Mutating a minibinder against the RRM domain of human NELF-E

The target is the RNA recognition motif (RRM) domain of human negative elongation factor E, part of a complex that pauses RNA polymerase II. The site lies mainly along one of its helices, with a neighbouring helix and a loop at the edges.

Target sequence: NTLYVYGEDMTPTLLRGAFSPFGNIIDLSMDPPRNCAFVTYEKMESADQAVAELNGTQVESVQLKVNIARK

Starting binder, 94 residues: SQQLRQEVWRLFEQVIRILRQIERIVEEGGDPQEIQRLIQQILRIFRQAMRVARNSARLKQPVKNHIRMVIEFVRELGVASEEEENQLEQLIQQ

Predicted structure:
């Protein structure tokens, strides 16, 4: 239920805004030097929806790559 | 419908832009009245989003999730009055 997110110049507000519609976010971890973040949803179906809707899209001038994170 | 879904997502992007504006004003030590105007704009946008989604539970839930994120945002920054937070909470109850 954790997503790997890549995008240049991501901010916590952009990520919470873009990912909140799909469900409750229980953890958000960013690695700015690597331009990546991990978004953890409470429910796996939320993660599936977010990948389907956001991968390959642009939100507020940030091109997003979104995939299910490996455990 | 697809048109209603697209309108809801456009409204979400407007909210994200406004949140970034609020953060900038807070960071700069700017005018609290401008922040209040922006919060009132967010309320108008969410009322519109709930109207667009009124006949679709599938669209209402994403809107409610977005509203919850905004409530957390304004509480964390301390930028909204109790009345404004209550108005946001009331939208979730619809």
């Amino acid at each position: 239920n954790t997503l790997y997110v890549y995008g240049e110049d991501m901010t916590p507000t952009l990520l919470r805004g873009a990912f909140s519609p799909f469900g409750n976010i229980i953890d958000l971890s960013m690695d700015p030097p690597r331009n990546c973040a991990f978004v953890t949803y409470e429910k796996m179906e939320s993660a599936d929806q977010a990948v389907a809707e956001l991968n390959g899209t642009q939100v507020e001038s940030v091109q997003l790559k979104v995939n299910i994170a490996r455990k | 419908s697809q048109q209603l879904r697209q309108e809801v997502w456009r409204l979400f992007e407007q909210v994200i832009r406004i949140l970034r504006q609020i953060e900038r004003i807070v960071e700069e030590g700017g005018d609290p009245q401008e922040i209040q105007r922006l919060i009132q704009q967010i309320l108008r946008i969410f009322r519109q989003a709930m109207r667009v989604a009124r006949n679709s539970a599938r669209l209402k839930q994403p809107v409610k999730n977005h509203i919850r994120m905004v409530i957390e945002f304004v509480r964390e920054l301390g930028v909204a009055s109790e009345e404004e937070e209550n108005q946001l909470e009331q939208l979730i109850q619809q």

The binder meets the site with its first and third helices. These cover the target's Thr13, Arg16, Gly17, Ser20, Pro21 and Phe22 and form salt bridges to its Glu53 and Glu60. All structures and binding effects described here are computed, not measured. Each variant carries one binder mutation and is compared with the running best, initially the starting design.

1. Leucine in place of Ile16, in the binder's first helix, decreases predicted affinity. Isoleucine lies against the target's Gly17 and Glu60. Leucine keeps Glu60 but trades Gly17 for Thr13 and Leu14, and the binder's His66 loses its hydrogen bond to the Gly17 backbone. Leucine branches farther from the main chain, which may loosen the fit around the glycine. The mutation is dropped.

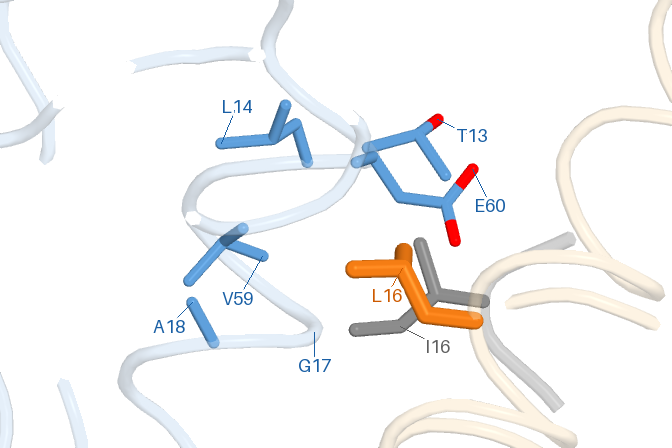
Leucine in place of Ile16, with the old side chain gray, the new one orange and target residues, including Thr13, Leu14, Gly17 and Glu60, blue. Only one of the repeated predictions is pictured each time, with dashes for its possible hydrogen bonds; some don't hold up in repeat predictions, and the text doesn't count them.

2. With glutamine in place of Met69, in the third helix, predicted affinity decreases sharply. Methionine covers the target's Arg16, Gly17 and Ser20, whereas the variant has no reliable placement on the target. A polar amide may be a poor substitute for the greasy thioether here, but there are no new contacts to check this against. Methionine stays.

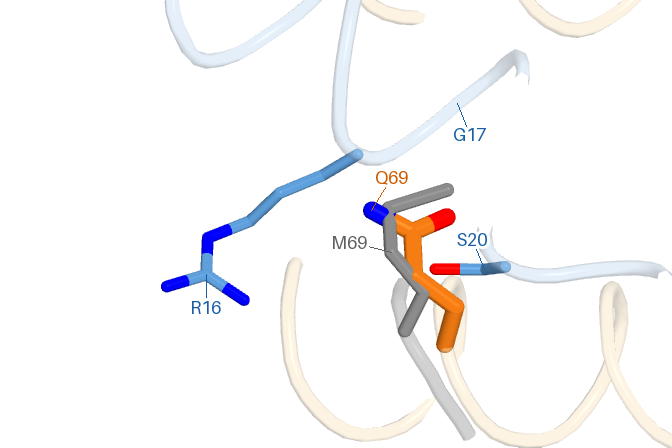
Glutamine in place of Met69, near target Arg16, Gly17 and Ser20.

3. Methionine in place of Glu23, in the first helix, brings a large decrease in predicted affinity. Glutamate touches the target's Thr13 and hydrogen-bonds to it. Methionine has similar reach but is a poor hydrogen-bond acceptor, and the binding mode becomes uncertain. The polar contact probably helps fix this end of the interface, and glutamate is kept.

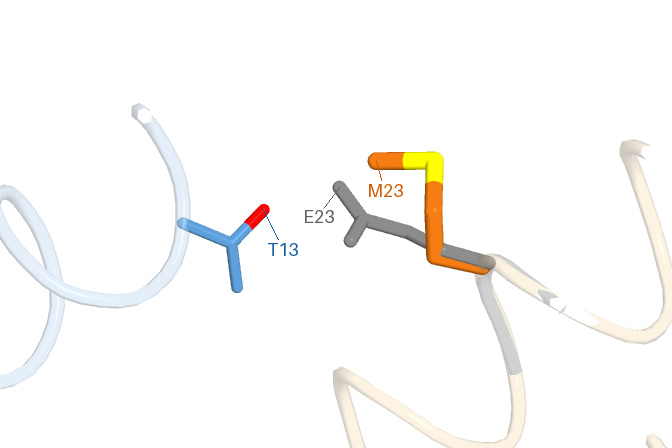
Methionine in place of Glu23 beside target Thr13, with the variant laid onto the earlier design's pose.

4. Predicted affinity decreases steeply with serine in place of Asn65, in the third helix. Asparagine rests against the target's Pro21 and hydrogen-bonds to its backbone. Serine can also donate a hydrogen bond, but may be too short to make this one. The variant finds no dependable docking position and is discarded.

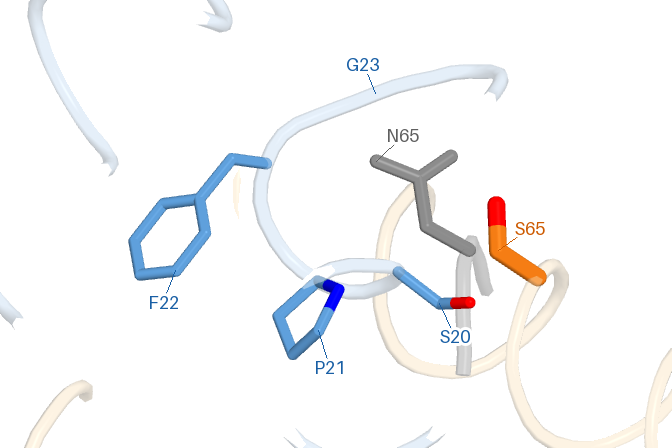
Serine in place of Asn65, near target Ser20, Pro21, Phe22 and Gly23.

5. Isoleucine in place of Phe12, in the first helix, greatly decreases predicted affinity. Phenylalanine sits against the target's Pro21, and aromatic rings generally pair well with proline. With isoleucine, the model cannot settle how the proteins meet, which suggests that hydrophobicity without the ring's reach and flat face is not enough. Phenylalanine remains.

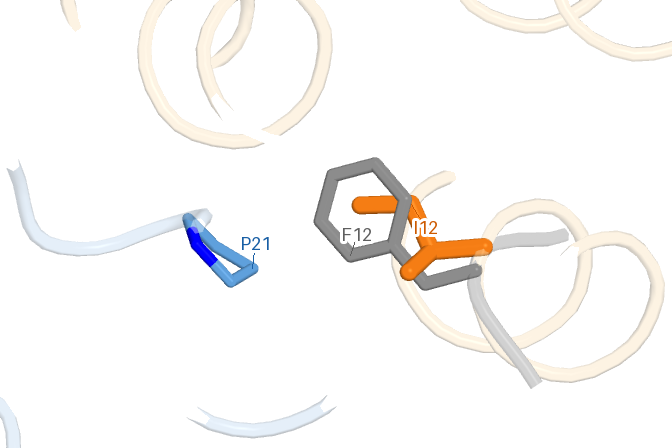
Isoleucine in place of Phe12 beside target Pro21, with the variant superposed on the earlier design's pose.

6. Glycine in place of Met69 gives a large decrease in predicted affinity. No side chain is left to cover the target's Arg16, Gly17 and Ser20, and the modelled complex is unreliable. Glycine also tends to destabilize helices, so both lost contact and a looser third helix could contribute. The running best is unchanged.

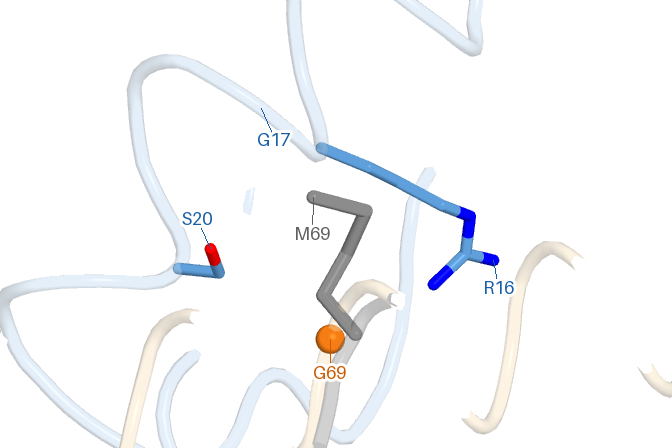
Glycine in place of Met69, opposite target Arg16, Gly17 and Ser20.

7. With asparagine in place of Met69, predicted affinity is about the same. Asparagine still meets the target's Arg16 and Ser20 but misses Gly17. The binder's His66 also loses its hold on Gly17, and its Glu23 fits less closely against Thr13, while its Arg20 gains a hydrogen bond to the target's Glu60 backbone. These changes may offset one another, though they do not explain why asparagine is tolerated when glutamine is not. Methionine is retained.

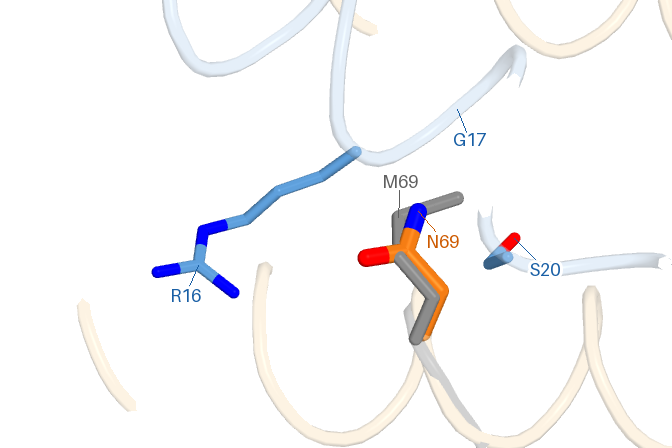
Asparagine in place of Met69, with target Arg16, Gly17 and Ser20.

8. Arginine in place of Pro62, in the third helix, greatly increases predicted affinity. Proline touches only the target's Pro21. Arginine keeps that contact, extends along Phe22 and Glu53, hydrogen-bonds to Gln49 and forms a salt bridge with Glu53. The binder's Trp9 also shifts from the target's Pro21 toward Ala18, Leu54 and Val59. Arginine seems to suit a surface where its long stem can cross nonpolar residues and its charged tip can reach polar ones. This variant becomes the running best.

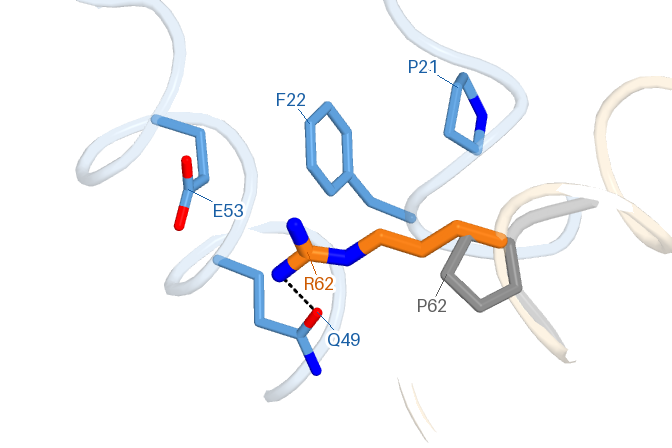
Arginine in place of Pro62, with target Pro21, Phe22, Gln49 and Glu53.

9. Predicted affinity decreases with arginine in place of Trp9, in the first helix. Tryptophan occupies the hydrophobic patch formed by the target's Ala18, Leu54 and Val59. Arginine leaves it to contact Thr57, hydrogen-bonding to that residue and to the Gln58 backbone, and the binder's Glu13 loses a hydrogen bond to the target's Glu60 backbone. The new polar contacts apparently do not repay the loss of a buried ring. Tryptophan stays.

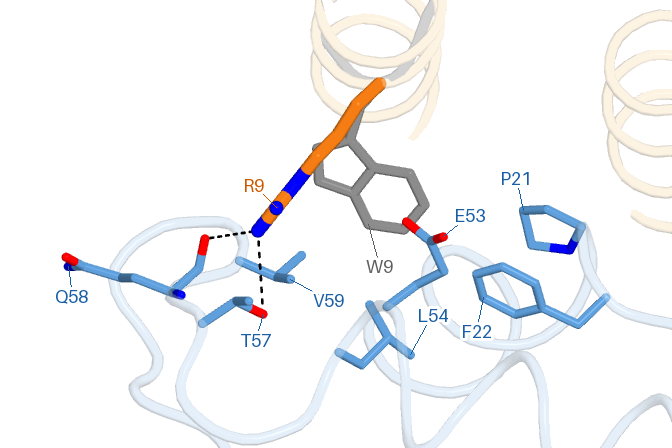
Arginine in place of Trp9, with target residues including Leu54, Thr57, Gln58 and Val59.

10. Phenylalanine in place of Met69 increases predicted affinity. In the running best, methionine contacts the target's Arg16 and Ser20 but no longer Gly17, and the ring spans them all. Glycine leaves the helix backbone exposed, offering a shallow surface that a flat ring plausibly covers well. Elsewhere, the binder's Arg20 gains a salt bridge to the target's Glu60, and its Leu19 loses contact with Thr13. The mutation is carried forward alongside Arg62.

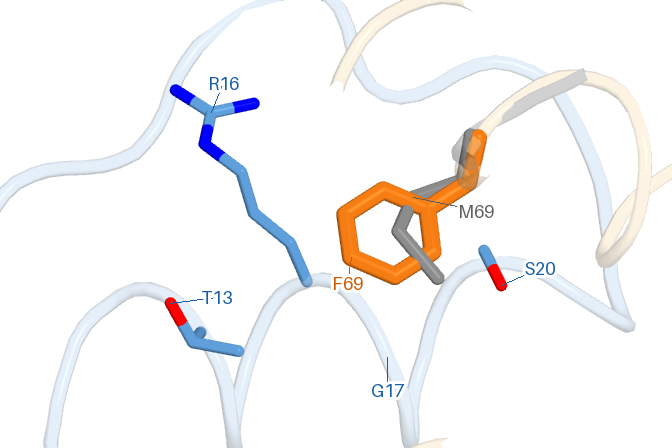
Phenylalanine in place of Met69, with target Thr13, Arg16, Gly17 and Ser20.

11. Valine in place of Ile71, in the third helix, leaves predicted affinity essentially unchanged. Neither side chain makes lasting contact with the target, so removing a methyl group here probably has little bearing on the interface. Isoleucine is kept.

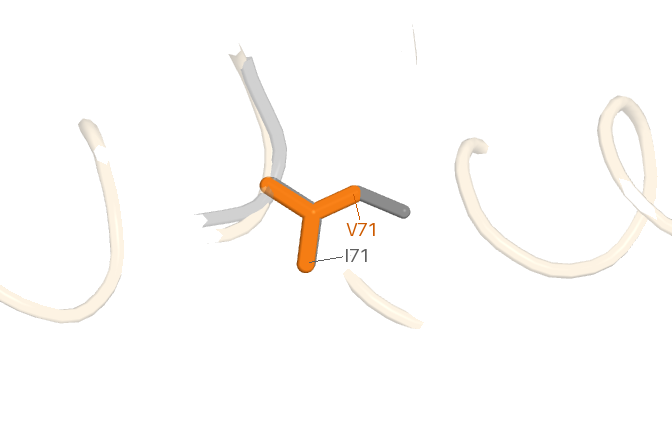
Valine in place of Ile71, with no target residue close enough to draw.

12. With phenylalanine in place of Asn65, predicted affinity decreases sharply. The ring cannot make asparagine's hydrogen bond to the backbone of the target's Pro21 and may crowd the interface, and no trustworthy binding mode emerges. Together with the serine variant, this suggests that the position needs a hydrogen-bond donor of suitable length. Asparagine remains.

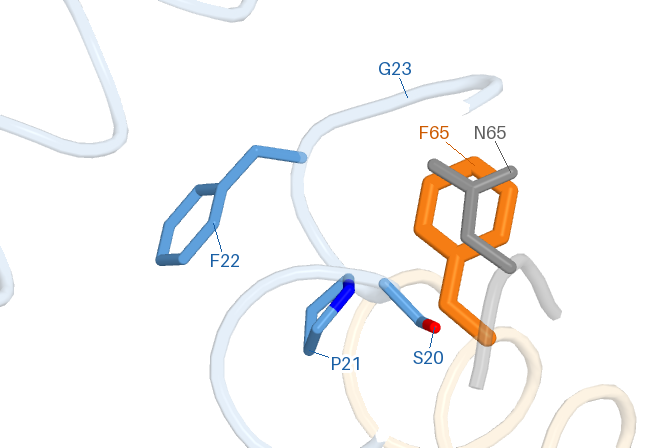
Phenylalanine in place of Asn65, near target Ser20, Pro21, Phe22 and Gly23.

13. Glutamine in place of Arg37, in the second helix, makes no clear difference to predicted affinity. The mutation removes a positive charge, but neither residue consistently reaches the target, which probably explains the tolerance. It is not carried forward.

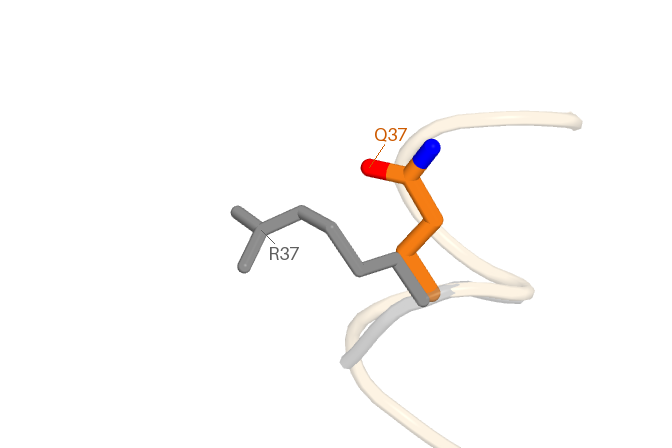
Glutamine in place of Arg37, too far from the target for any of its residues to appear.

14. Predicted affinity holds roughly steady with methionine in place of Gln61, in the third helix. Both side chains only graze the target's Pro21, so the more hydrophobic one seems to have little surface to bury. Glutamine stays.

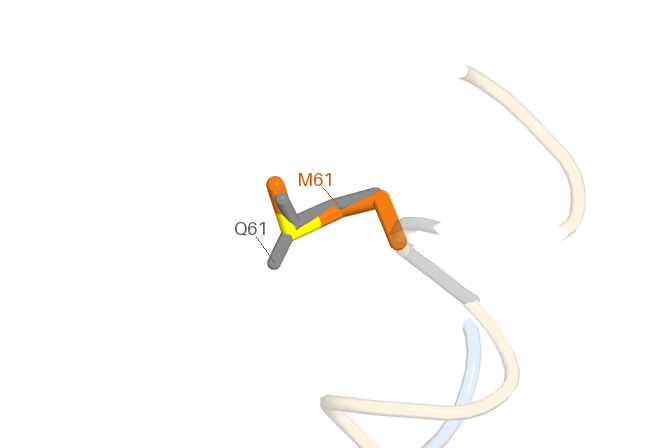
Methionine in place of Gln61, with no target residue near enough to be shown.

15. Asparagine in place of Phe69 causes a large decrease in predicted affinity. It keeps the target's Ser20 but gives up Arg16 and Gly17. The binder's His66 gains contact with the target's Pro21, while its Glu13 loses both Val59 and the hydrogen bond to the Glu60 backbone. Asparagine matched methionine in variant 7, but here it displaces a broader side chain in a design that also carries Arg62, so a mutation's cost appears to depend on its setting. Phenylalanine is retained.

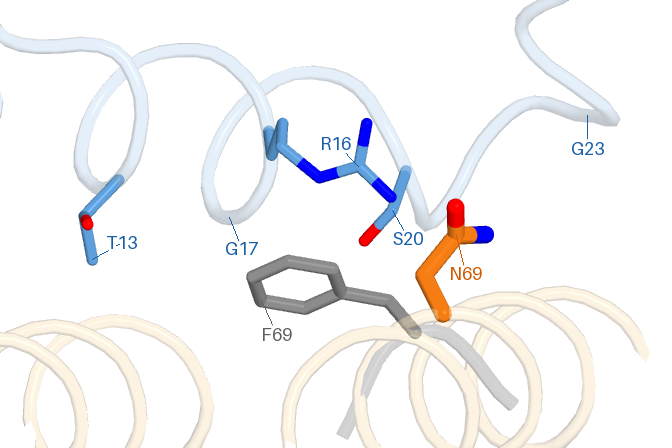
Asparagine in place of Phe69, with target residues including Arg16, Gly17 and Ser20.

16. Lysine in place of Arg62 decreases predicted affinity. It preserves the contacts with the target's Pro21 and Phe22 and the salt bridge to Glu53, but loses the Gln49 hydrogen bond and the close fit against Glu53. The binder's Arg5 and Arg20 lose their salt bridges, although its Arg20 now touches the target's Thr13 and its Glu76 pairs with the target's Arg16. Arginine's broad guanidinium group seems to offer more than charge alone. Arginine is kept.

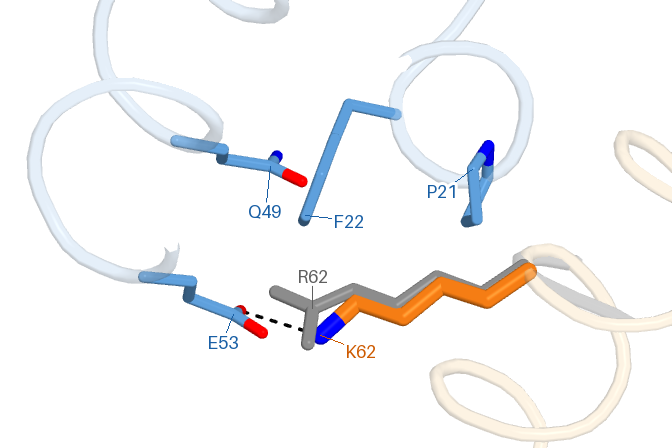
Lysine in place of Arg62, with target Pro21, Phe22, Gln49 and Glu53.

The best design overall is variant 10, with arginine in place of Pro62 and phenylalanine in place of Met69. Its predicted affinity is far higher than that of the starting design, and its interface is modelled with confidence.

Final sequence: SQQLRQEVWRLFEQVIRILRQIERIVEEGGDPQEIQRLIQQILRIFRQAMRVARNSARLKQRVKNHIRFVIEFVRELGVASEEEENQLEQLIQQ

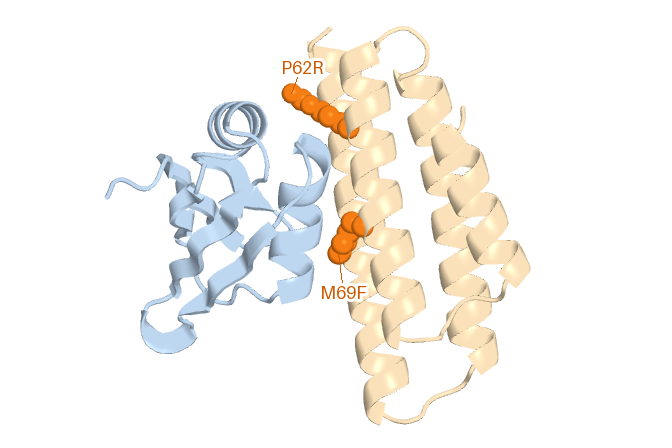
The final complex, with the target pale blue, the binder pale orange and the mutated side chains, Arg62 and Phe69, as orange spheres.

The predictions favor a binder that covers the target helix from Thr13 to Phe22 with well-fitted nonpolar side chains. That means tryptophan at binder position 9 for the patch of Ala18, Leu54 and Val59, phenylalanine at 12 against Pro21, isoleucine at 16 over Gly17 and Ala18, and phenylalanine at 69 across Arg16, Gly17 and Ser20.

Around these, they favor specific polar partners: arginine at 62 for the target's Gln49 and Glu53, asparagine at 65 for the Pro21 backbone, and glutamate at 23 for Thr13. The binder's His66 hydrogen-bonds to the target's Gly17 and Ser20, its Glu13 to the Glu60 backbone despite their like charges, and its Arg5, Arg17 and Arg20 pair with Glu53 or Glu60. None of these last positions is mutated here, so their individual value is untested.

The predictions argue against trading the aromatic rings for smaller or polar side chains, against glycine at 69, and against disturbing the hydrogen bonds at 23 and 65. Even close substitutes, leucine at 16 or lysine at 62, carry a predicted cost, while the mutations tried at 37, 61 and 71, with little or no target contact, offer no gain.